# Reading a nanobody interface with ribonuclease VapC

The target, ribonuclease VapC: MSVLFVLDASVTLAWCFEDEANAHALDILERLEEGEAVAPALWVLEVGNALLGAERRGRLTQAESTYFLELLRRLPIRIEETPHPRSWGEILSLARNHRLSTYGATYLDLAMRLGVPLATLDDALREAAVQCRVATL

The starting nanobody: EVQLVESGGGVVQPGGSLRLSCAASGFSISRYWMYWYRQAAGIERELIASIVGDFLLPYVDSVKGRFTISRDNSENTMYLQMNSLRAEDTGLYYCAANKGFIPGPNSYWGQGTLVTVSS

In silico complex, binder last:
């Protein structure tokens, strides 16, 4: 399967919640019918943390979180590990240069290394991607 | 005008089959998360199956292997094929549409179609 894009957690969460959903996020989901996305291991933790927070606020039940995570497991999303030296090297430098967190920079770095677009709804990450000549979805 | 209209409910003996339809008008089902819920008397509504794009969400365990969700975009209609029906499947079956996985105040809901499984 060819890699189509790097998937940011902001897009994933827009699939889950009505007030974060938009037609753009659904268009990104539909692209997965034709190939795969890649996400860093960090994405797993970000999604899990967001679902846990939503459960604690009463926005969804544990059963609903489980169903959503099962959907994500069926989607063609490959998880890429980030080597320790790269996290404190290239990724940290990228974060400094573009005023990102290292979390955001991890996604951008992955898109640069794979030579694929970055799917994100985060404005700061989108702006940094433009500065790095990474196409955004 | 947006509408979801369920049909196909009825009375059936245990072990029987029914096919439910959810016909949508006023929007394209291909652009929405589509759901089947059921509600037995005195119990909260239960999500049993969902579909978005070509992706199927897992079925709730009690119907897994017996129920199949599908859609026909050209007919703008979602279906629920129910096989090997049991008395515990009795209830009001609703379809719903929403822009995200979790239904909210802007979700569209049908009126429901009654399924009764009895001897």
């Amino acid at each position: 399967m060819s890699v189509l894009f790097v998937l940011d957690a902001s897009v994933t969460l827009a699939w889950c919640f009505e007030d974060e959903a938009n037609a753009h996020a659904l268009d990104i989901l539909e692209r997965l019918e034709e190939g795969e996305a890649v996400a860093p291991a960090l994405w797993v933790l970000e999604v899990g943390n967001a679902l846990l927070g939503a459960e604690r606020r009463g926005r969804l039940t544990q059963a609903e979180s489980t169903y959503f995570l099962e959907l994500l497991r069926r989607l063609p999303i490959r998880i890429e590990e980030t080597p320790h030296p790269r996290s404190w090297g290239e990724i940290l430098s990228l974060a400094r240069n573009h005023r990102l967190s290292t979390y955001g920079a991890t996604y951008l770095d992955l898109a640069m290394r794979l030579g694929v677009p970055l799917a994100t709804l985060d404005d700061a990450l989108r702006e940094a991607a433009v500065q790095c000549r990474v196409a955004t979805l | 005008e947006v509408q979801l209209v369920e049909s196909g409910g009825g009375v059936v003996q245990p072990g029987g089959s029914l096919r439910l339809s959810c016909a949508a008008s006023g929007f394209s089902i291909s652009r929405y998360w589509m759901y089947w819920y059921r509600q037995a008397a005195g119990i909260e509504r239960e999500l049993i199956a969902s579909i978005v794009g070509d992706f199927l969400l897992p079925y709730v365990d009690s119907v897994k292997g017996r129920f199949t969700i599908s859609r026909d975009n050209s007919e703008n209609t979602m279906y629920l094929q129910m096989n090997s029906l049991r008395a515990e499947d009795t209830g009001l079956y609703y379809c719903a549409a929403n822009k995200g996985f979790i239904p909210g105040p802007n979700s569209y809901w049908g009126q429901g179609t009654l399924v009764t499984v009895s001897s």

The site is mostly helical. Target L26, L29, Y67 and L71 offer hydrophobic surface, bordered by acidic D27, E30 and E33, while target W15, C16, F17 and E18 face the binder's CDR3 loop. Every structure and outcome here comes from computation, and none from measurement. Residues belong to the binder unless marked as the target's.

## Trial 1: R31→L and K99→I

Problem: What happens when R31→L in CDR1 and K99→I in CDR3 replace positive charges with hydrocarbon?

Solution: The pair scores below the start. R31 forms salt bridges with target D27 and E30 and rests on target L26, whereas K99 only grazes target A21. The variant cannot be placed reliably, so blaming lost salt bridges is an inference.

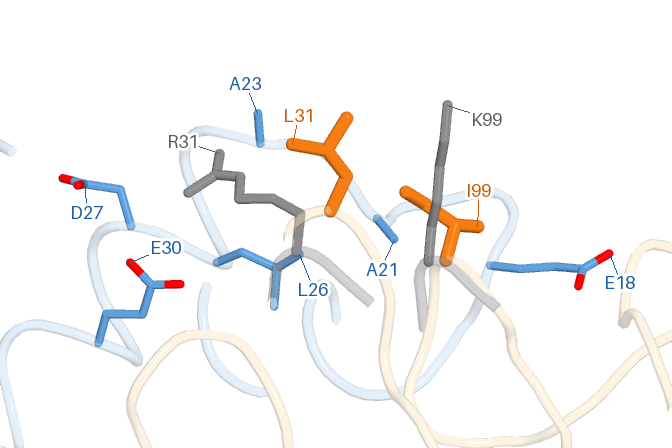
R31→L and K99→I near target A21, D27 and E30, with old side chains gray, new ones orange and target residues blue. Only one of the repeated predictions is pictured each time, with dashes for its possible hydrogen bonds; the description keeps to bonds found in a majority of the models.

## Trial 2: P105→Q

Problem: Does P105→Q, removing a rigid ring from CDR3, matter?

Solution: It scores about level with the start. Proline skims target E18, and glutamine hydrogen-bonds to it through the backbone, with no evident benefit.

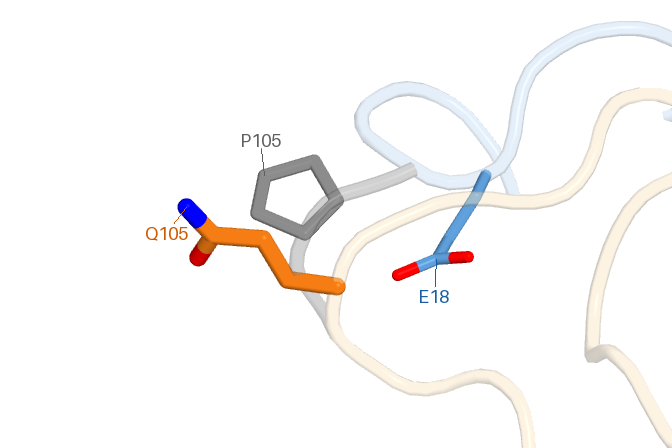
P105→Q beside target E18.

## Trial 3: G100→V

Problem: How does adding a CDR3 side chain with G100→V fare?

Solution: The result is essentially unchanged. Valine packs against target W15 through E18 and A21, which glycine only brushes. F101 loses its backbone hydrogen bond with target C16, perhaps cancelling the gain.

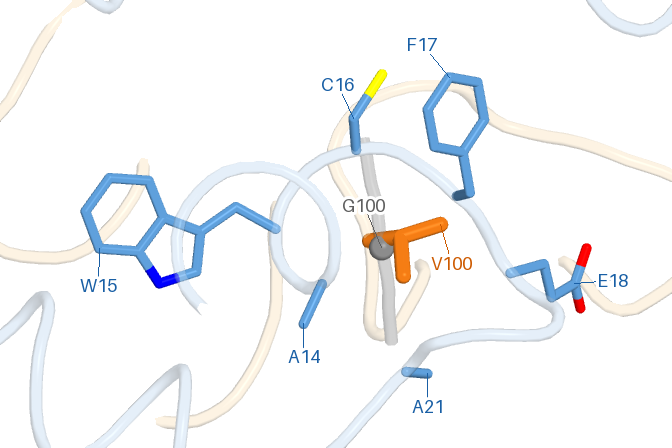
G100→V among target W15, C16, F17, E18 and A21.

## Trial 4: N106→D and S107→V

Problem: What follows from N106→D and S107→V in CDR3?

Solution: The design roughly ties with the start. Position 106 trades its backbone hydrogen bond to target E18 for a like charge nearby, while 107 stays peripheral. The contacts do not explain this tolerance.

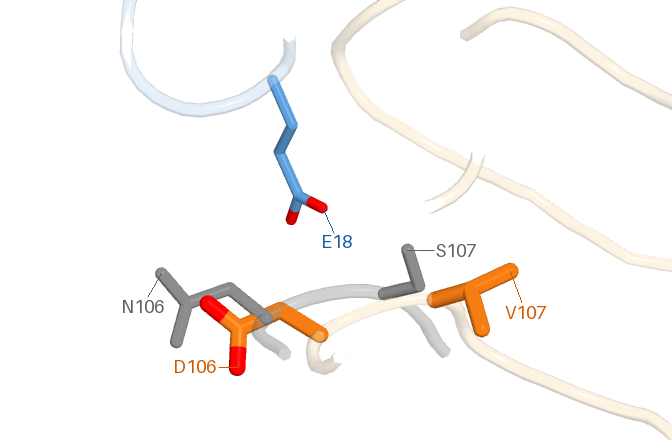
N106→D and S107→V near target E18.

## Trial 5: R31→L and G104→P

Problem: What if R31→L accompanies G104→P in CDR3?

Solution: This scores below the start, with no dependable model of the complex. Leucine cannot form arginine's salt bridges, and proline may disturb the backbone that bonds to target E18. Either could be responsible.

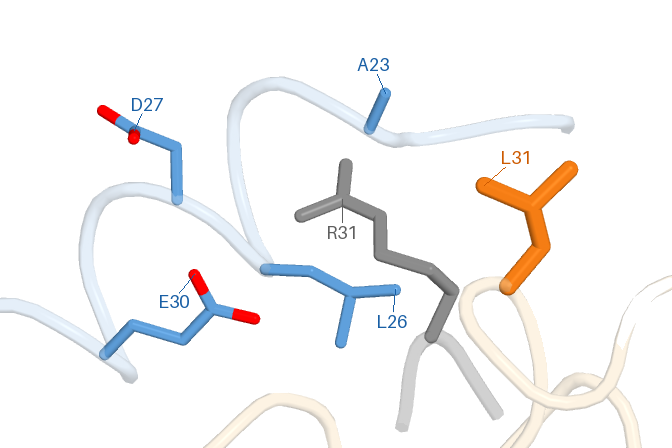
R31→L near target L26, D27 and E30.

## Trial 6: F101→L and N106→R

Problem: How does CDR3 take F101→L with N106→R?

Solution: The variant scores below the start. Originally, F101 lies against target C16, E64, Y67 and F68, and the N106 backbone bonds to target E18. The new arrangement is uncertain, leaving the cause open.

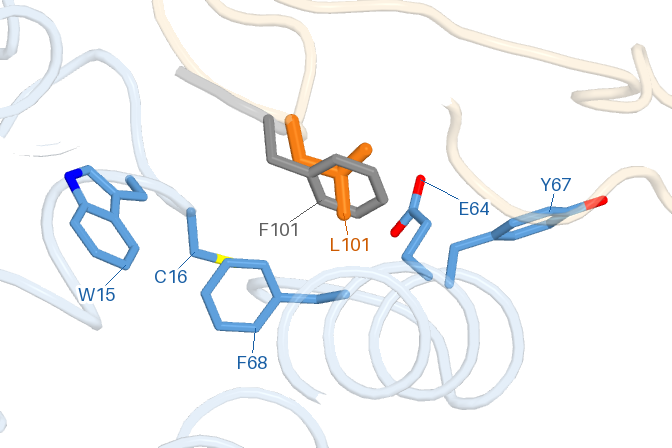
F101→L among target W15, C16, Y67 and F68.

## Trial 7: Y32→F and N106→K

Problem: Where do Y32→F in CDR1 and N106→K leave the design?

Solution: It scores on a par with the start. Either ring at 32 hardly reaches target L26. K106 leans on target E18 without asparagine's backbone hydrogen bond, suggesting that bond is dispensable.

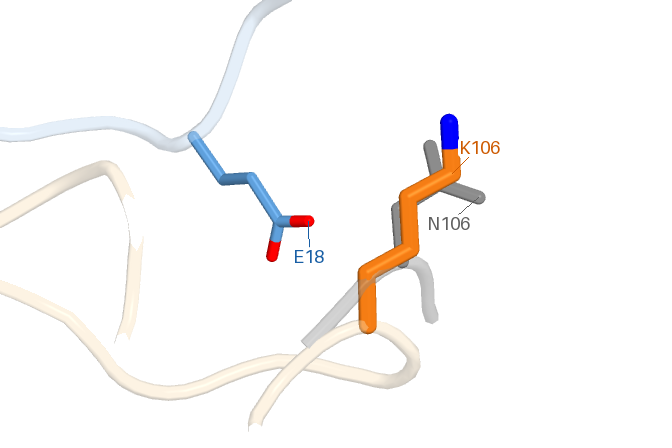
N106→K beside target E18.

## Trial 8: K99→Y and G104→K

Problem: What do K99→Y and G104→K do together in CDR3?

Solution: They score below the start. K99 has little contact to lose, while the G104 backbone bonds to target E18. Replacing glycine may strain the loop, but there is no trustworthy structure to check.

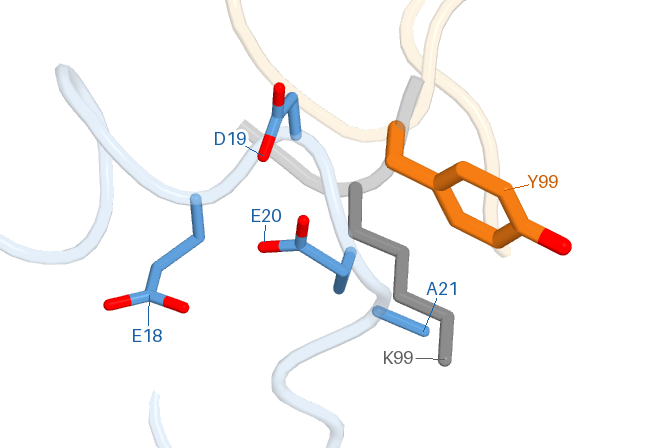
K99→Y near target E18, D19, E20 and A21.

## Trial 9: P58→Y

Problem: What comes of an aromatic ring in CDR2, through P58→Y?

Solution: It scores above the start and is carried forward. Proline contacts target E70 and R74; tyrosine contacts target Y67 and E70. Nearby, L56 settles against target L71 and L75, although D54 and L56 lose backbone hydrogen bonds. Broader hydrophobic packing along the helix plausibly outweighs those losses.

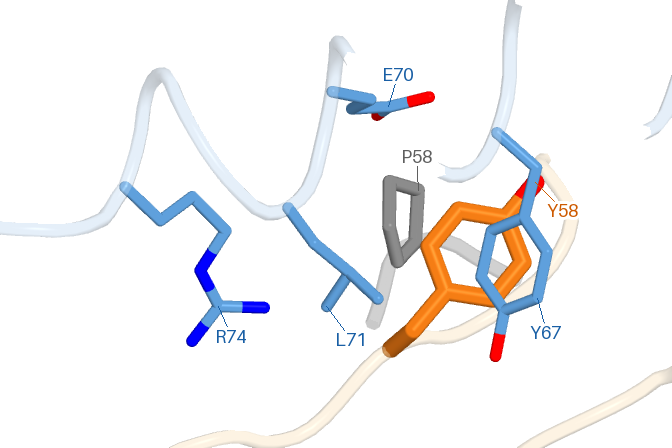
P58→Y beside target Y67, E70, L71 and R74.

## Trial 10: F55→R and P105→N

Problem: With Y58 in place, how do F55→R in CDR2 and P105→N compare?

Solution: They score below the best design so far. F55 covers target L29, L32, E33 and L75, whereas arginine only hydrogen-bonds to the backbone of target E33. N105 makes no lasting contact. Uncovering the leucines is the likelier cost, though neither mutation is isolated.

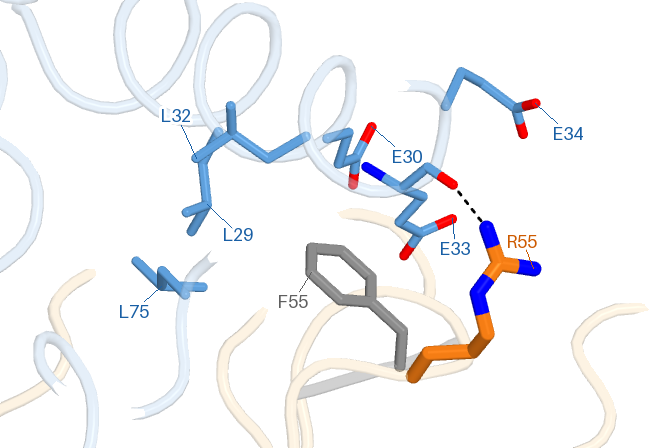
F55→R near target L29, L32, E33 and L75.

## Trial 11: N98→S

Problem: Does shortening a CDR3 side chain with N98→S change anything?

Solution: The design holds about level. Serine gives up asparagine's hydrogen bond and packing with target E18. Those contacts may matter little, or new packing by W33, L56 and F101 may compensate.

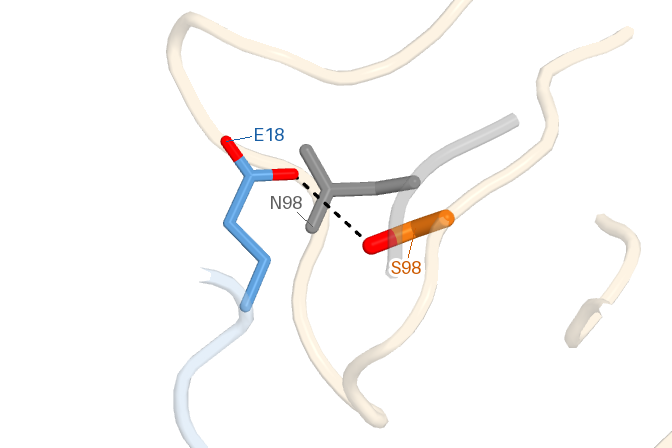
N98→S beside target E18.

## Trial 12: I102→V

Problem: What is the effect of trimming CDR3 with I102→V?

Solution: It scores much like the best design so far. Valine stops packing against target C16 and E64, but still touches target L60 and keeps the backbone hydrogen bond with target C16, which may suffice.

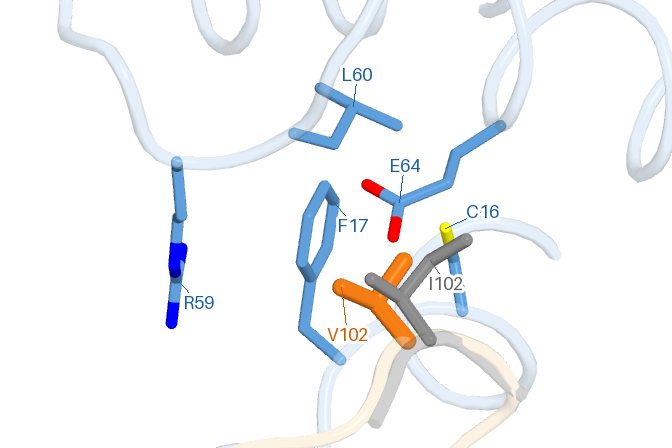
I102→V among target C16, L60 and E64.

## Trial 13: F101→A and P105→R

Problem: How does CDR3 respond to F101→A with P105→R?

Solution: The pair scores far above the best design so far, and both are kept. Alanine retains the backbone hydrogen bonds with target W15 and C16 and the contact with target F68, while shedding the ring's packing against target C16, Y67 and L71. I102 now reaches target Y67. Where proline grazed target E18, the R105 backbone bonds to it.

A small residue may let the loop seat more comfortably, and arginine may suit the acidic surroundings, but the credit cannot be divided.

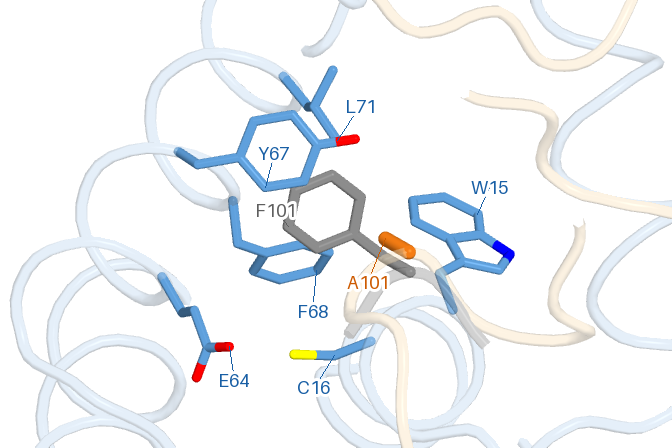
F101→A among target W15, C16, Y67 and F68.

## Trial 14: S50→R and N98→I

Problem: What results from S50→R in CDR2 with N98→I?

Solution: The design scores far below the best design so far. Arginine, like serine, hydrogen-bonds to target Y67, while isoleucine loses the bond to target E18. Elsewhere, R31 loses contacts with target A23, L26 and E30, and the binder's R71 pairs with target E30. The bulkier residue at 50 may be shifting the whole nanobody.

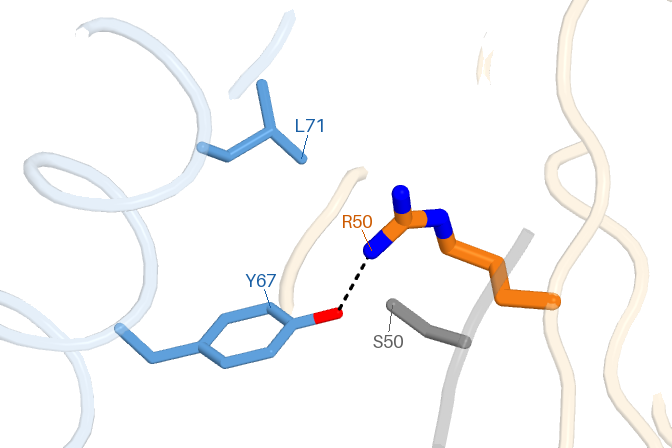
S50→R near target Y67 and L71.

## Trial 15: V52→Y and N106→H

Problem: How do V52→Y in CDR2 and N106→H fare?

Solution: They score above the best design so far and are carried forward. Valine touches only target L29; tyrosine spans target L26, L29 and E30 and hydrogen-bonds to that glutamate. A ring with a polar tip seems suited to this border between hydrophobic and acidic surface. H106 keeps asparagine's contacts with target E18.

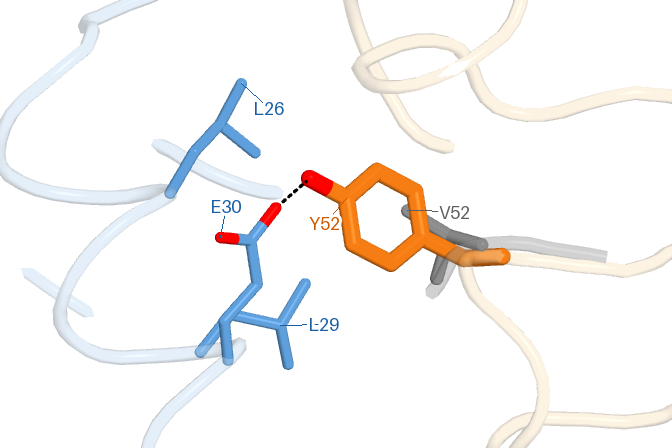
V52→Y beside target L26, L29 and E30.

## Trial 16: H106→N

Problem: What happens when H106→N restores the original residue?

Solution: There is no appreciable change, and H106 stays. Both residues pack against target E18 and bond to it through the backbone. This points to V52→Y as the source of the previous gain.

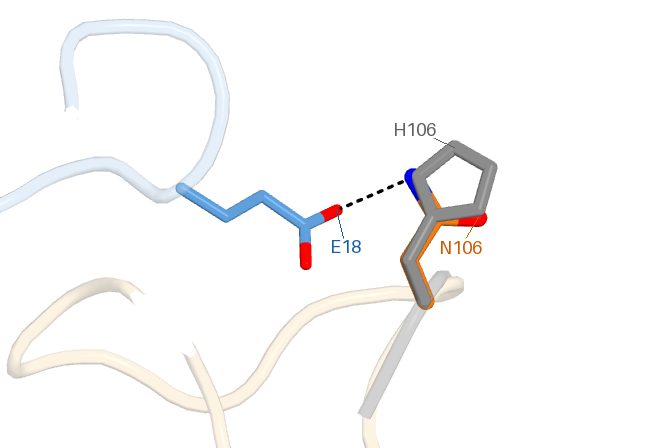
H106→N beside target E18.

## Trial 17: S50→L and F55→H

Problem: What do S50→L and F55→H do in CDR2?

Solution: Together they score far below the best design so far. Leucine touches target L71 but forfeits serine's hydrogen bond and packing with target Y67. Histidine keeps contact with target E33 while losing target L29 and E30. Both losses could contribute.

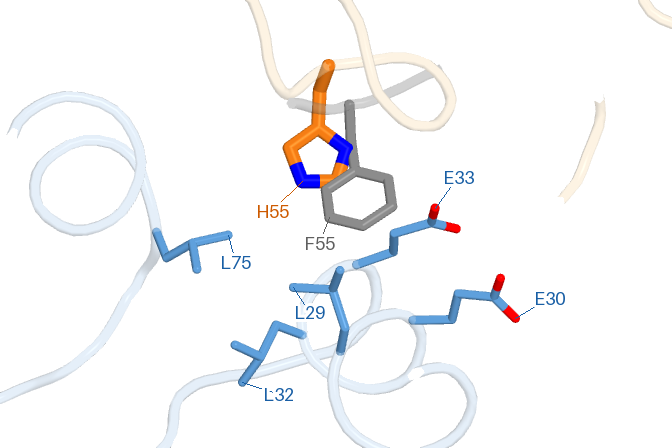
F55→H near target L29, E30 and E33.

## Trial 18: I102→L and G104→K

Problem: Where do I102→L and G104→K in CDR3 place the design?

Solution: It scores below the best design so far. Leucine preserves isoleucine's packing but loses the backbone hydrogen bond with target C16. Replacing a glycine that skims target E18, lysine brings positive charge near target R59, and R105 and H106 lose their bonds to target E18. A displaced loop is a plausible explanation.

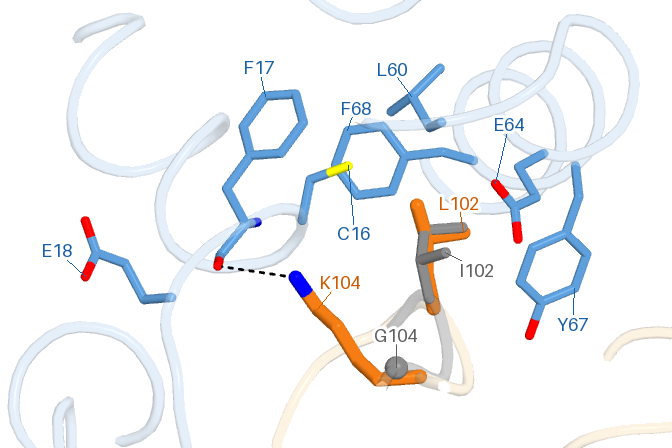
I102→L and G104→K near target C16, E18, L60 and E64.

## What this target wants from a binder

The best design overall: EVQLVESGGGVVQPGGSLRLSCAASGFSISRYWMYWYRQAAGIERELIASIYGDFLLYYVDSVKGRFTISRDNSENTMYLQMNSLRAEDTGLYYCAANKGAIPGRHSYWGQGTLVTVSS

It carries V52→Y, P58→Y, F101→A, P105→R and N106→H, scores far above the start, and has a confidently predicted interface.

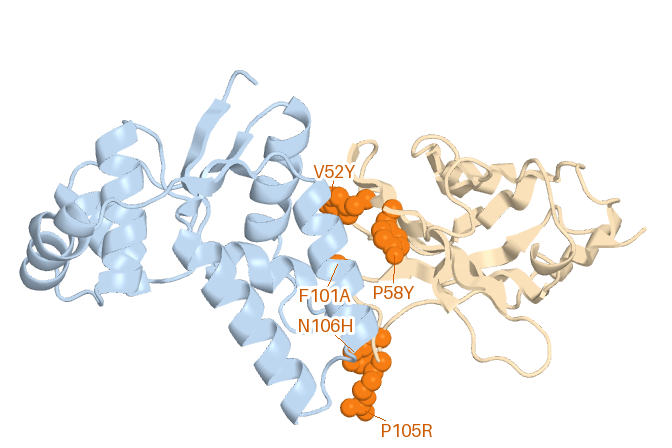
The final complex, with the target pale blue, the binder pale orange and side chains that differ from the start as orange spheres.

The predictions favor aromatic side chains in CDR2. Support is clearest for Y58 against target Y67, E70 and L71, and for Y52 across target L26, L29 and E30. Paired mutations also suggest keeping hydrophobic F55, small polar S50 beside target Y67, and positive R31 facing target D27 and E30.

In CDR3, they favor small A101 together with R105, an aliphatic residue such as isoleucine or valine at 102, and backbone hydrogen bonds to target W15, C16 and E18. Position 106 accepts several side chains.

The changes to avoid, each seen only alongside another mutation, are removing the charge at 31, adding bulk at 50, making 55 polar and replacing glycine at 104.